# Changes to a minibinder against TsaE

The target was the bacterial tRNA threonylcarbamoyladenosine biosynthesis protein TsaE.

Target sequence: MQEERILRSEDDTIEFAKELAPKLKKGDVLALYGELGTGKTFFTQQLCKFLGVRENVSSPSYVLMNEYIGNYNIYHLDLYRLDAAEEVLELGLYDLFKDAITIIEWPEIADGMLPENTIHIYFEFIDQNRKVRISK

Starting binder sequence: MPRIRFYLELRRHKTRRGHYIIFSYIVNADTGEILNRRINVFEEDELKFLPEMAAEFVERFERLLQ

All structures and outcomes here were predicted rather than measured, and real binding may differ.

## 1. Val41Asp + Leu50Ala

Given Val41Asp + Leu50Ala, predicted binding to the target rose. On the binder's third strand, Asp41 kept valine's backbone hydrogen bonds to target Tyr62 and Arg81 and its contact with target Leu64, and added a salt bridge to Arg81. Binder Glu43 lost its own bridge to that arginine, and helix position 50 had no lasting target contact before or after. The new charge pair may have helped, though neither change was tested alone. This mutant became the best design so far.

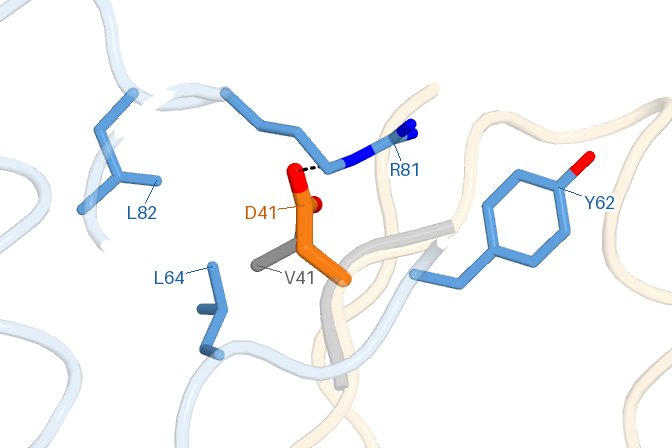
Val41Asp, with the old side chain in gray, the new one in orange, and target Tyr62, Leu64, Arg81 and Leu82 in blue. Throughout, dashed lines are the polar contacts of just the one model drawn; the description keeps to bonds found in a majority of the models.

## 2. Arg12Met + Phe49Tyr + Met53Gln

With Arg12Met + Phe49Tyr + Met53Gln, computed binding went up. Binder helix positions 49 and 53 lay against target Tyr62 before and after, and more polar side chains may have suited the surroundings of that tyrosine. Position 12, on the binder's first strand, stayed out of the interface. Elsewhere, binder Arg17 gained a salt bridge to target Glu87, while binder Lys14 let go of target Glu90. No single change could be credited, and all three were carried forward.

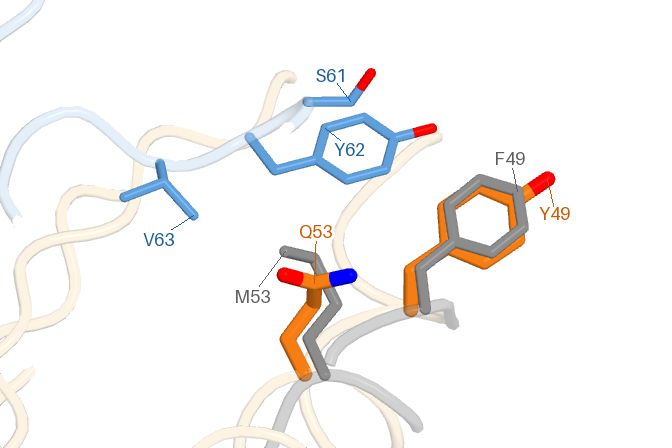
Met53Gln and Phe49Tyr beside target Ser61, Tyr62 and Val63.

## 3. Arg16Val + Leu64Phe

Following Arg16Val + Leu64Phe, the modelled complex was about as stable as with the best design so far. Binder loop position 16 only grazed the target as either residue. On the binder's helix, Phe64 rested on target Ile69, whereas leucine had met target Glu55. Target Glu87 exchanged a salt bridge from binder Arg17 for a hydrogen bond from binder Thr15. Gains and losses may have cancelled, and the changes were not kept.

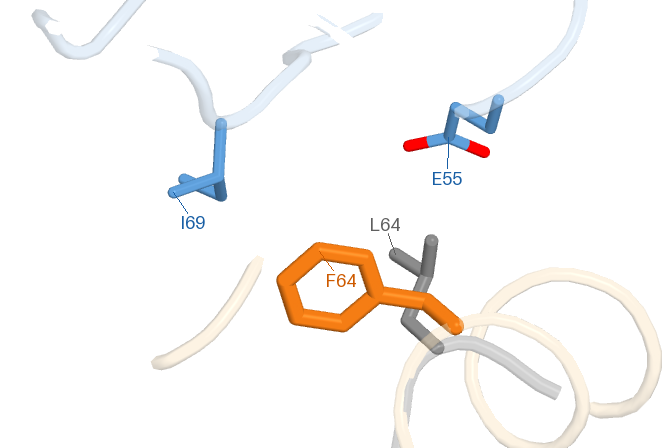
Binder Leu64Phe with target Glu55 and Ile69.

## 4. Leu35Phe + Ile39Arg

Leu35Phe + Ile39Arg was predicted to disfavor complex formation. On the binder's third strand, position 35 remained marginal, but Ile39 had nestled against target Leu64, Met65 and Leu91. Arginine kept the backbone pairing and added a hydrogen bond to the backbone of target Leu91, yet lost the packing against target Leu64. A charged side chain probably suited this hydrophobic patch poorly. Neither change was retained.

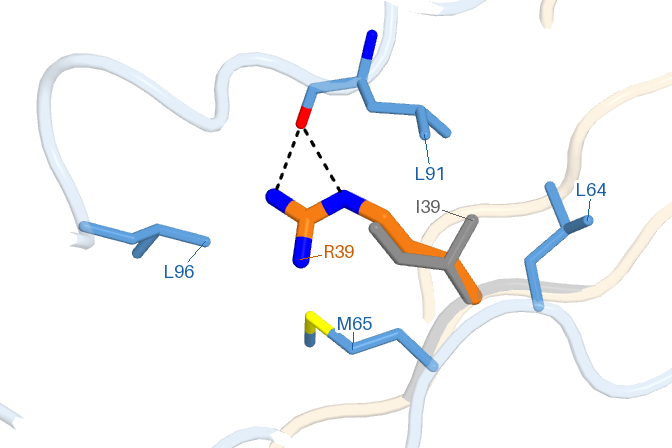
Ile39Arg among target Leu64, Met65, Leu91 and Leu96.

## 5. Leu10Gln + Arg17Glu + Asn28Asp

Leu10Gln + Arg17Glu + Asn28Asp made the binder's expected hold on the target far looser. Binder loop residue Arg17 had formed salt bridges with target Asp83 and Glu87, which glutamate could not do. Binder Leu10 and Asn28, on the first and second strands, had no regular target partner, though replacing them could have disturbed the fold. The mutant could not be placed reliably on the target, leaving the cause open, and it was dropped.

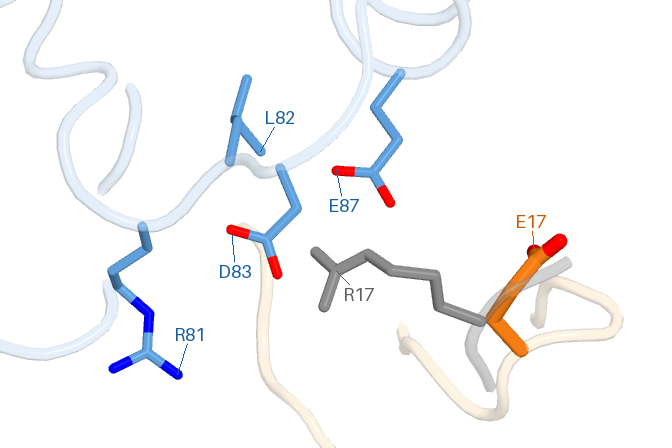
Arg17Glu laid onto the earlier design's pose, near target Arg81, Leu82, Asp83 and Glu87.

## 6. Thr15Ile + Arg16Phe + Glu46Ile

Where Thr15Ile + Arg16Phe + Glu46Ile was made, predicted affinity fell steeply. Binder Thr15 and Arg16 had only brushed acidic target residues, whereas Glu46, on the binder's helix, had touched target Tyr62 and paired with target Arg81. Removing that salt bridge and putting hydrophobic groups near carboxylates could both have hurt, but no dependable pose emerged to show it. The mutant was set aside.

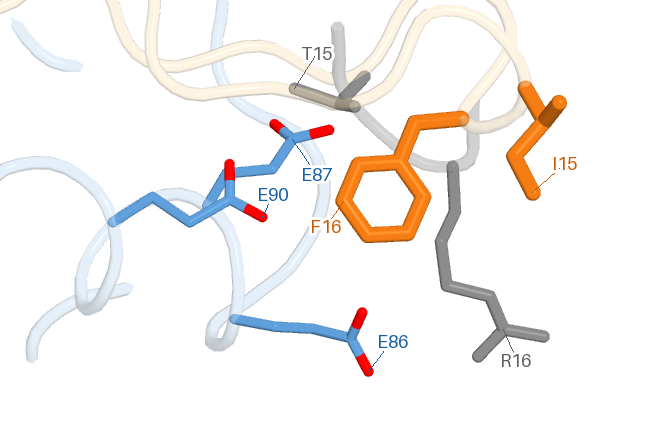
Arg16Phe and Thr15Ile overlaid on the earlier pose, with target Glu86, Glu87 and Glu90.

## 7. Arg17Glu + Leu35Met + Arg37Glu

Given Arg17Glu + Leu35Met + Arg37Glu, modelled binding dropped sharply. Arg37, on the binder's third strand, had held target Glu67 through backbone hydrogen bonds and a salt bridge, and had touched target Met65 and Tyr75. In the mutant the binder shifted: its Glu37 bonded to the backbone of target Gly37, its Met35 skimmed target Leu36, and its Glu17 had no stable partner. Repulsion between binder Glu37 and target Glu67 plausibly contributed. The best design so far was unchanged.

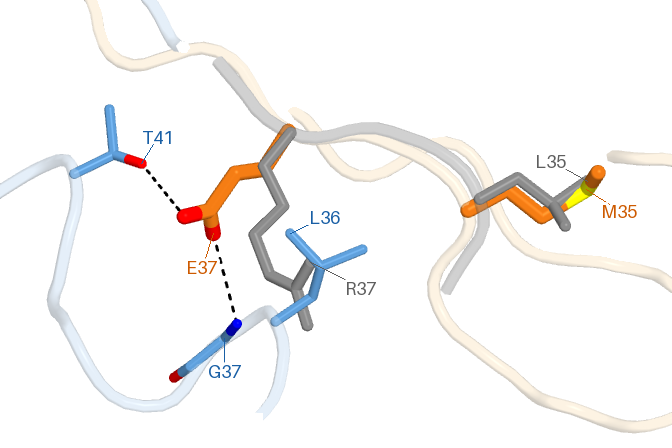
Arg37Glu and Leu35Met near target Leu36, Gly37 and Thr41, with the old binder laid onto the new pose.

## 8. Asn36Lys + Arg37Trp + Gln53Phe

With Asn36Lys + Arg37Trp + Gln53Phe, computed binding went down by a wide margin. Binder Lys36 gained a salt bridge to target Glu55, and binder position 53 stayed against target Tyr62. Binder Trp37 spread across target Met65, Glu67, Tyr75 and Leu96, but lacked arginine's salt bridge and backbone-to-backbone bond with Glu67. Next door, binder Arg38 lost its hydrogen bond to target Asn66. Poorer pairing along the strand may have outweighed the new contacts, and the mutant was discarded.

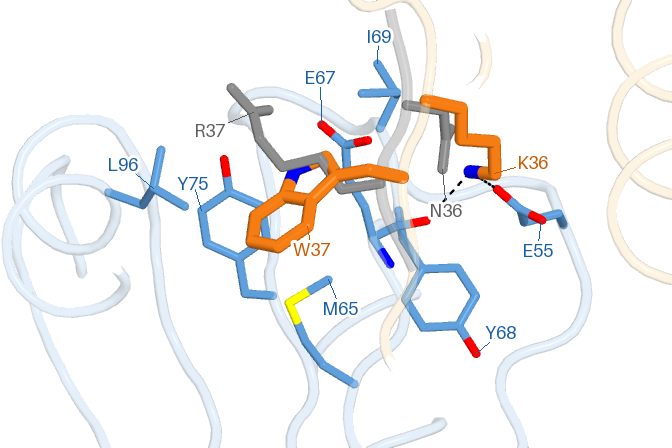
Arg37Trp and Asn36Lys with target Glu55, Met65, Glu67, Tyr75 and Leu96.

## 9. Asp41Lys + Phe42Trp + Glu43Leu

Following Asp41Lys + Phe42Trp + Glu43Leu, the predicted complex was far less stable. At the end of the binder's third strand, Asp41 had bridged to target Arg81 and Phe42 had leaned on target Tyr62, while Glu43 in the following loop scarcely reached the target. Lysine may have been repelled by the arginine, and tryptophan may have crowded the tyrosine, but the pose was too uncertain to tell. None of the changes was kept.

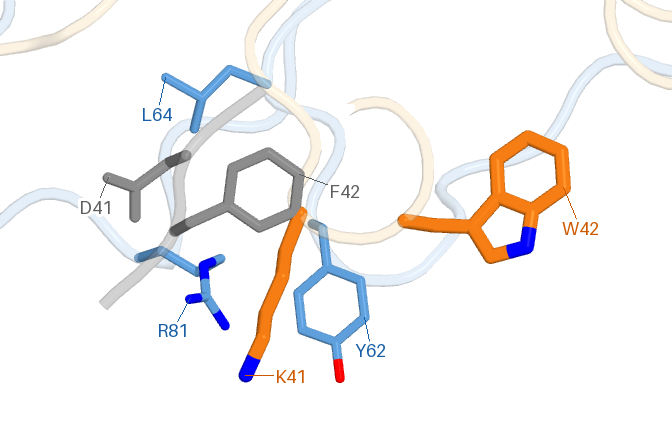
Asp41Lys and Phe42Trp superimposed on the earlier pose, beside target Tyr62, Leu64 and Arg81.

## 10. Phe23Leu + Glu46Phe

Phe23Leu + Glu46Phe was predicted to strongly disfavor complex formation. Phe23, on the binder's second strand, had covered target Leu91, and leucine offered less surface for that. As in mutant 6, replacing binder Glu46 removed a charged partner of target Arg81, and again no reliable pose resulted. This suggested a need for the glutamate, although it was never changed alone. The mutant was not carried forward.

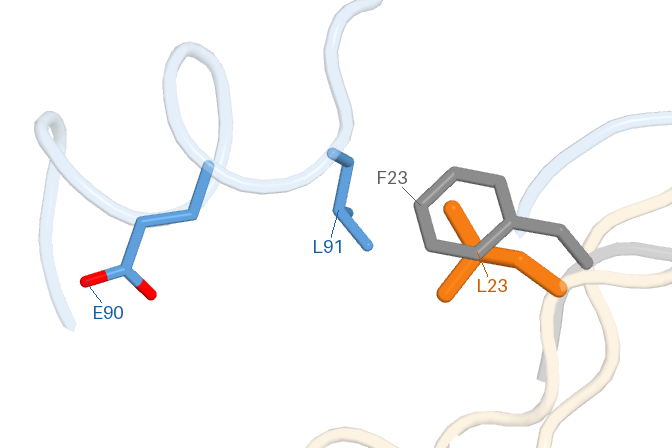
Phe23Leu beside target Glu90 and Leu91.

## 11. Arg17Glu + Tyr25Phe

Arg17Glu + Tyr25Phe made the binder's expected hold on the target tighter. Binder Glu17 gave up arginine's salt bridges and lay against target Asp83 and Ala84, close to the like charge of target Glu87. Position 25, on the binder's second strand, had no persistent target contact as either residue. Binder His13 gained a hydrogen bond to target Glu87 and contact with target Leu91, while binder Asp41 lost its salt bridge to target Arg81.

The changed residues' own contacts did not explain the gain, though the better seating of His13 may have contributed. The result also suggested that Arg17Glu alone did not account for mutants 5 and 7. This mutant became the best design so far.

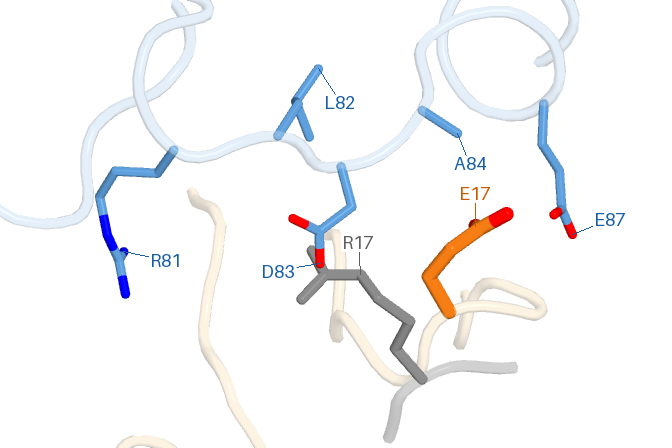
Arg17Glu with target Arg81, Leu82, Asp83, Ala84 and Glu87.

## 12. Arg11Lys + Arg37Trp + Ile39Met

Where Arg11Lys + Arg37Trp + Ile39Met was made, computed affinity declined. Binder position 11 stayed off the interface, and binder Met39 kept isoleucine's partners. This time binder Trp37 preserved the backbone pairing with target Glu67, but the salt bridge was gone, and binder Asp41 came away from target Leu64. The bulky ring may have fitted the strand poorly, though its effect was not isolated. The changes were dropped.

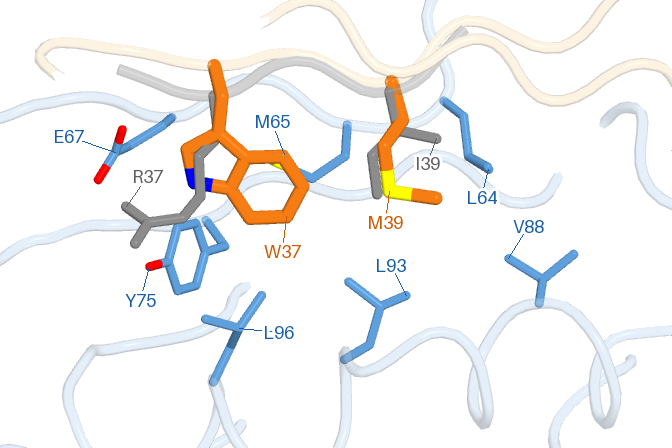
Arg37Trp and Ile39Met among target Leu64, Met65, Glu67, Tyr75, Leu93 and Leu96.

## 13. Leu10Gln + Asn28Asp

Given Leu10Gln + Asn28Asp, predicted binding dropped greatly. Neither binder position had been in steady contact with the target, yet the mutant had no trustworthy pose, so lost side-chain contacts offered no explanation. A polar replacement for a strand leucine, or the added charge, may have destabilized the binder's own fold. The same pair could have accounted for mutant 5, and it was again left behind.

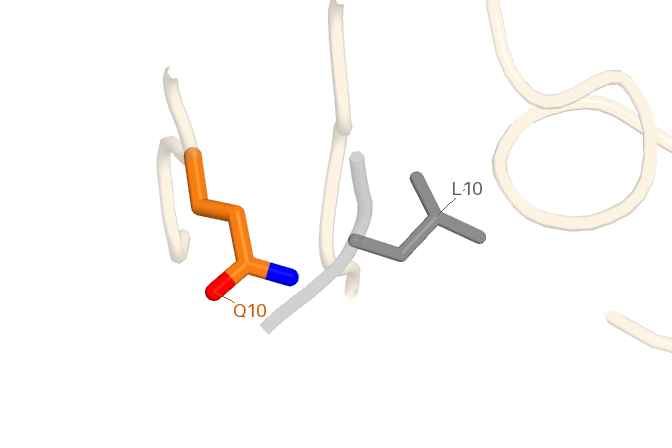
Leu10Gln laid onto the earlier pose, with no target residue near enough to draw.

## 14. Arg16Glu + Tyr49Trp + Leu64Ile

With Arg16Glu + Tyr49Trp + Leu64Ile, modelled binding went far down. In the best design so far, binder Arg16 formed a salt bridge with target Glu87, and binder Tyr49 and Leu64 rested on target Tyr62 and Glu55, respectively. Charge reversal in the loop or a larger ring beside Tyr62 could have been responsible, but the mutant's placement was too doubtful to decide. It was not kept.

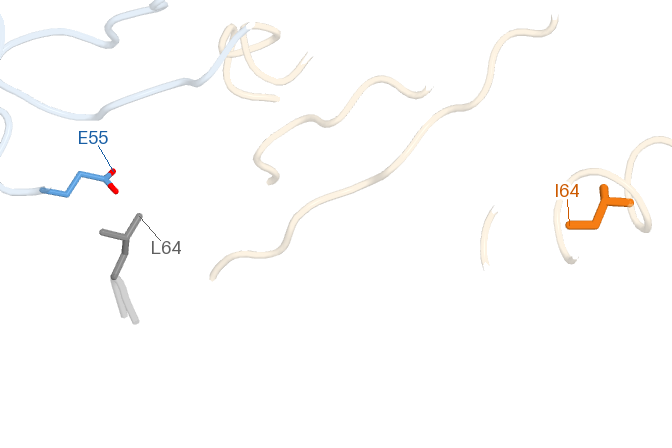
Binder Leu64Ile overlaid on the earlier pose, next to target Glu55.

## 15. Arg38His + Asn40His

Following Arg38His + Asn40His, the computed complex was less stable. On the binder's third strand, His38 kept arginine's contacts with target Val63 and Asn66. Binder His40 touched target Tyr62 and Val63 but lacked asparagine's hydrogen bond to the Tyr62 backbone. Binder His19 also lost its hydrogen bond to target Asp83. The added packing probably did not repay these polar losses, and the best design so far stood.

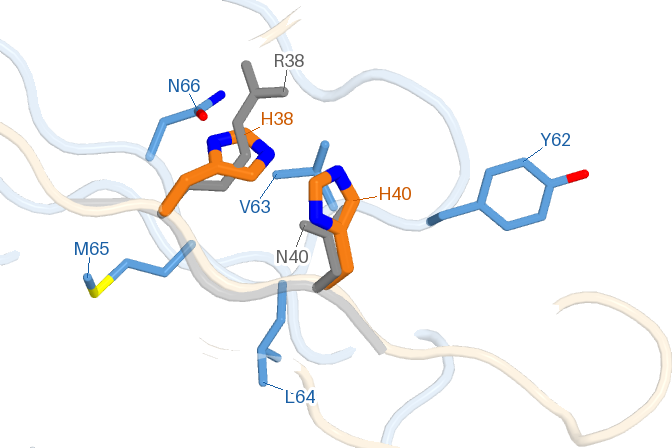
Arg38His and Asn40His along target Tyr62 to Asn66.

## 16. Arg37Ile + Asp41Ser

Arg37Ile + Asp41Ser was predicted to leave complex formation essentially unaffected. Binder Ile37 gave up the salt bridge to target Glu67 and lay on target Met65 and Leu96, while binder Ser41 lost contact with target Leu64. Both kept their backbone hydrogen bonds, which suggested that strand pairing mattered more here than either original side chain. The changes were not adopted.

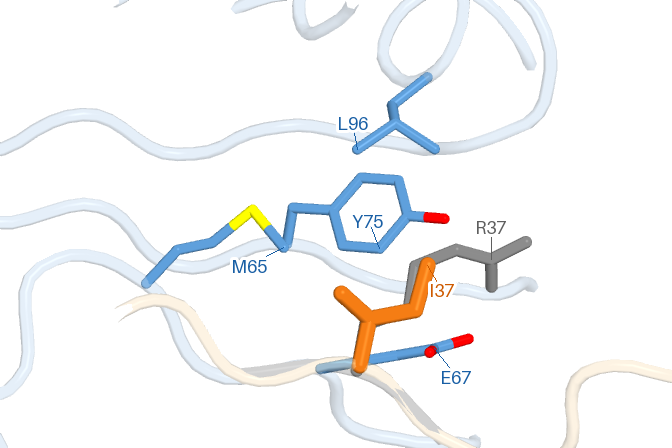
Arg37Ile with target Met65, Glu67, Tyr75 and Leu96.

## The final design

Mutant 11 was the best overall, with far better predicted binding than the start and a confidently modelled interface. It carried Arg12Met + Arg17Glu + Tyr25Phe + Val41Asp + Phe49Tyr + Leu50Ala + Met53Gln.

Final binder sequence: MPRIRFYLELRMHKTREGHYIIFSFIVNADTGEILNRRINDFEEDELKYAPEQAAEFVERFERLLQ

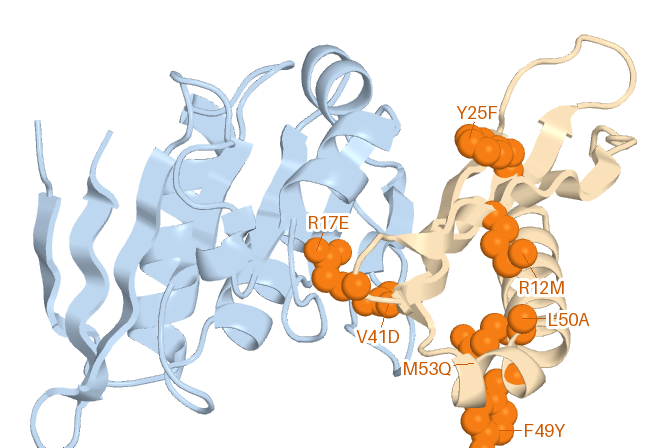
The whole final complex, with the target in pale blue, the binder in pale orange and side chains that differ from the start as orange spheres.

## What the predictions favored

The predictions favored a binder whose residues 37 to 41 paired, backbone to backbone, with the target stretch from Tyr62 to Glu67. Along that binder strand they accepted arginine or isoleucine at 37 and a small polar aspartate or serine at 41. They preferred hydrophobic Ile39, facing target Leu64, Met65 and Leu93, flanked by hydrogen-bonding Arg38 and Asn40.

Around the strand, the best design surrounded target Tyr62 with aromatic Phe42 and Tyr49 and polar Gln53, and met target Arg81 with acidic Glu43 and Glu46. Binder Ile21 and Phe23 covered target Leu91, and binder His13 and Arg16 engaged target Glu87. A positive charge at binder position 17 was not required.

Because changes came in groups, the things to avoid remained inferences. On the binder, the predictions argued against glutamate or tryptophan at 37, positive charge at 39 or 41, histidines at both 38 and 40, and hydrophobic replacements for Glu46. They also favored keeping Leu10 and Asn28, even though neither held the target directly.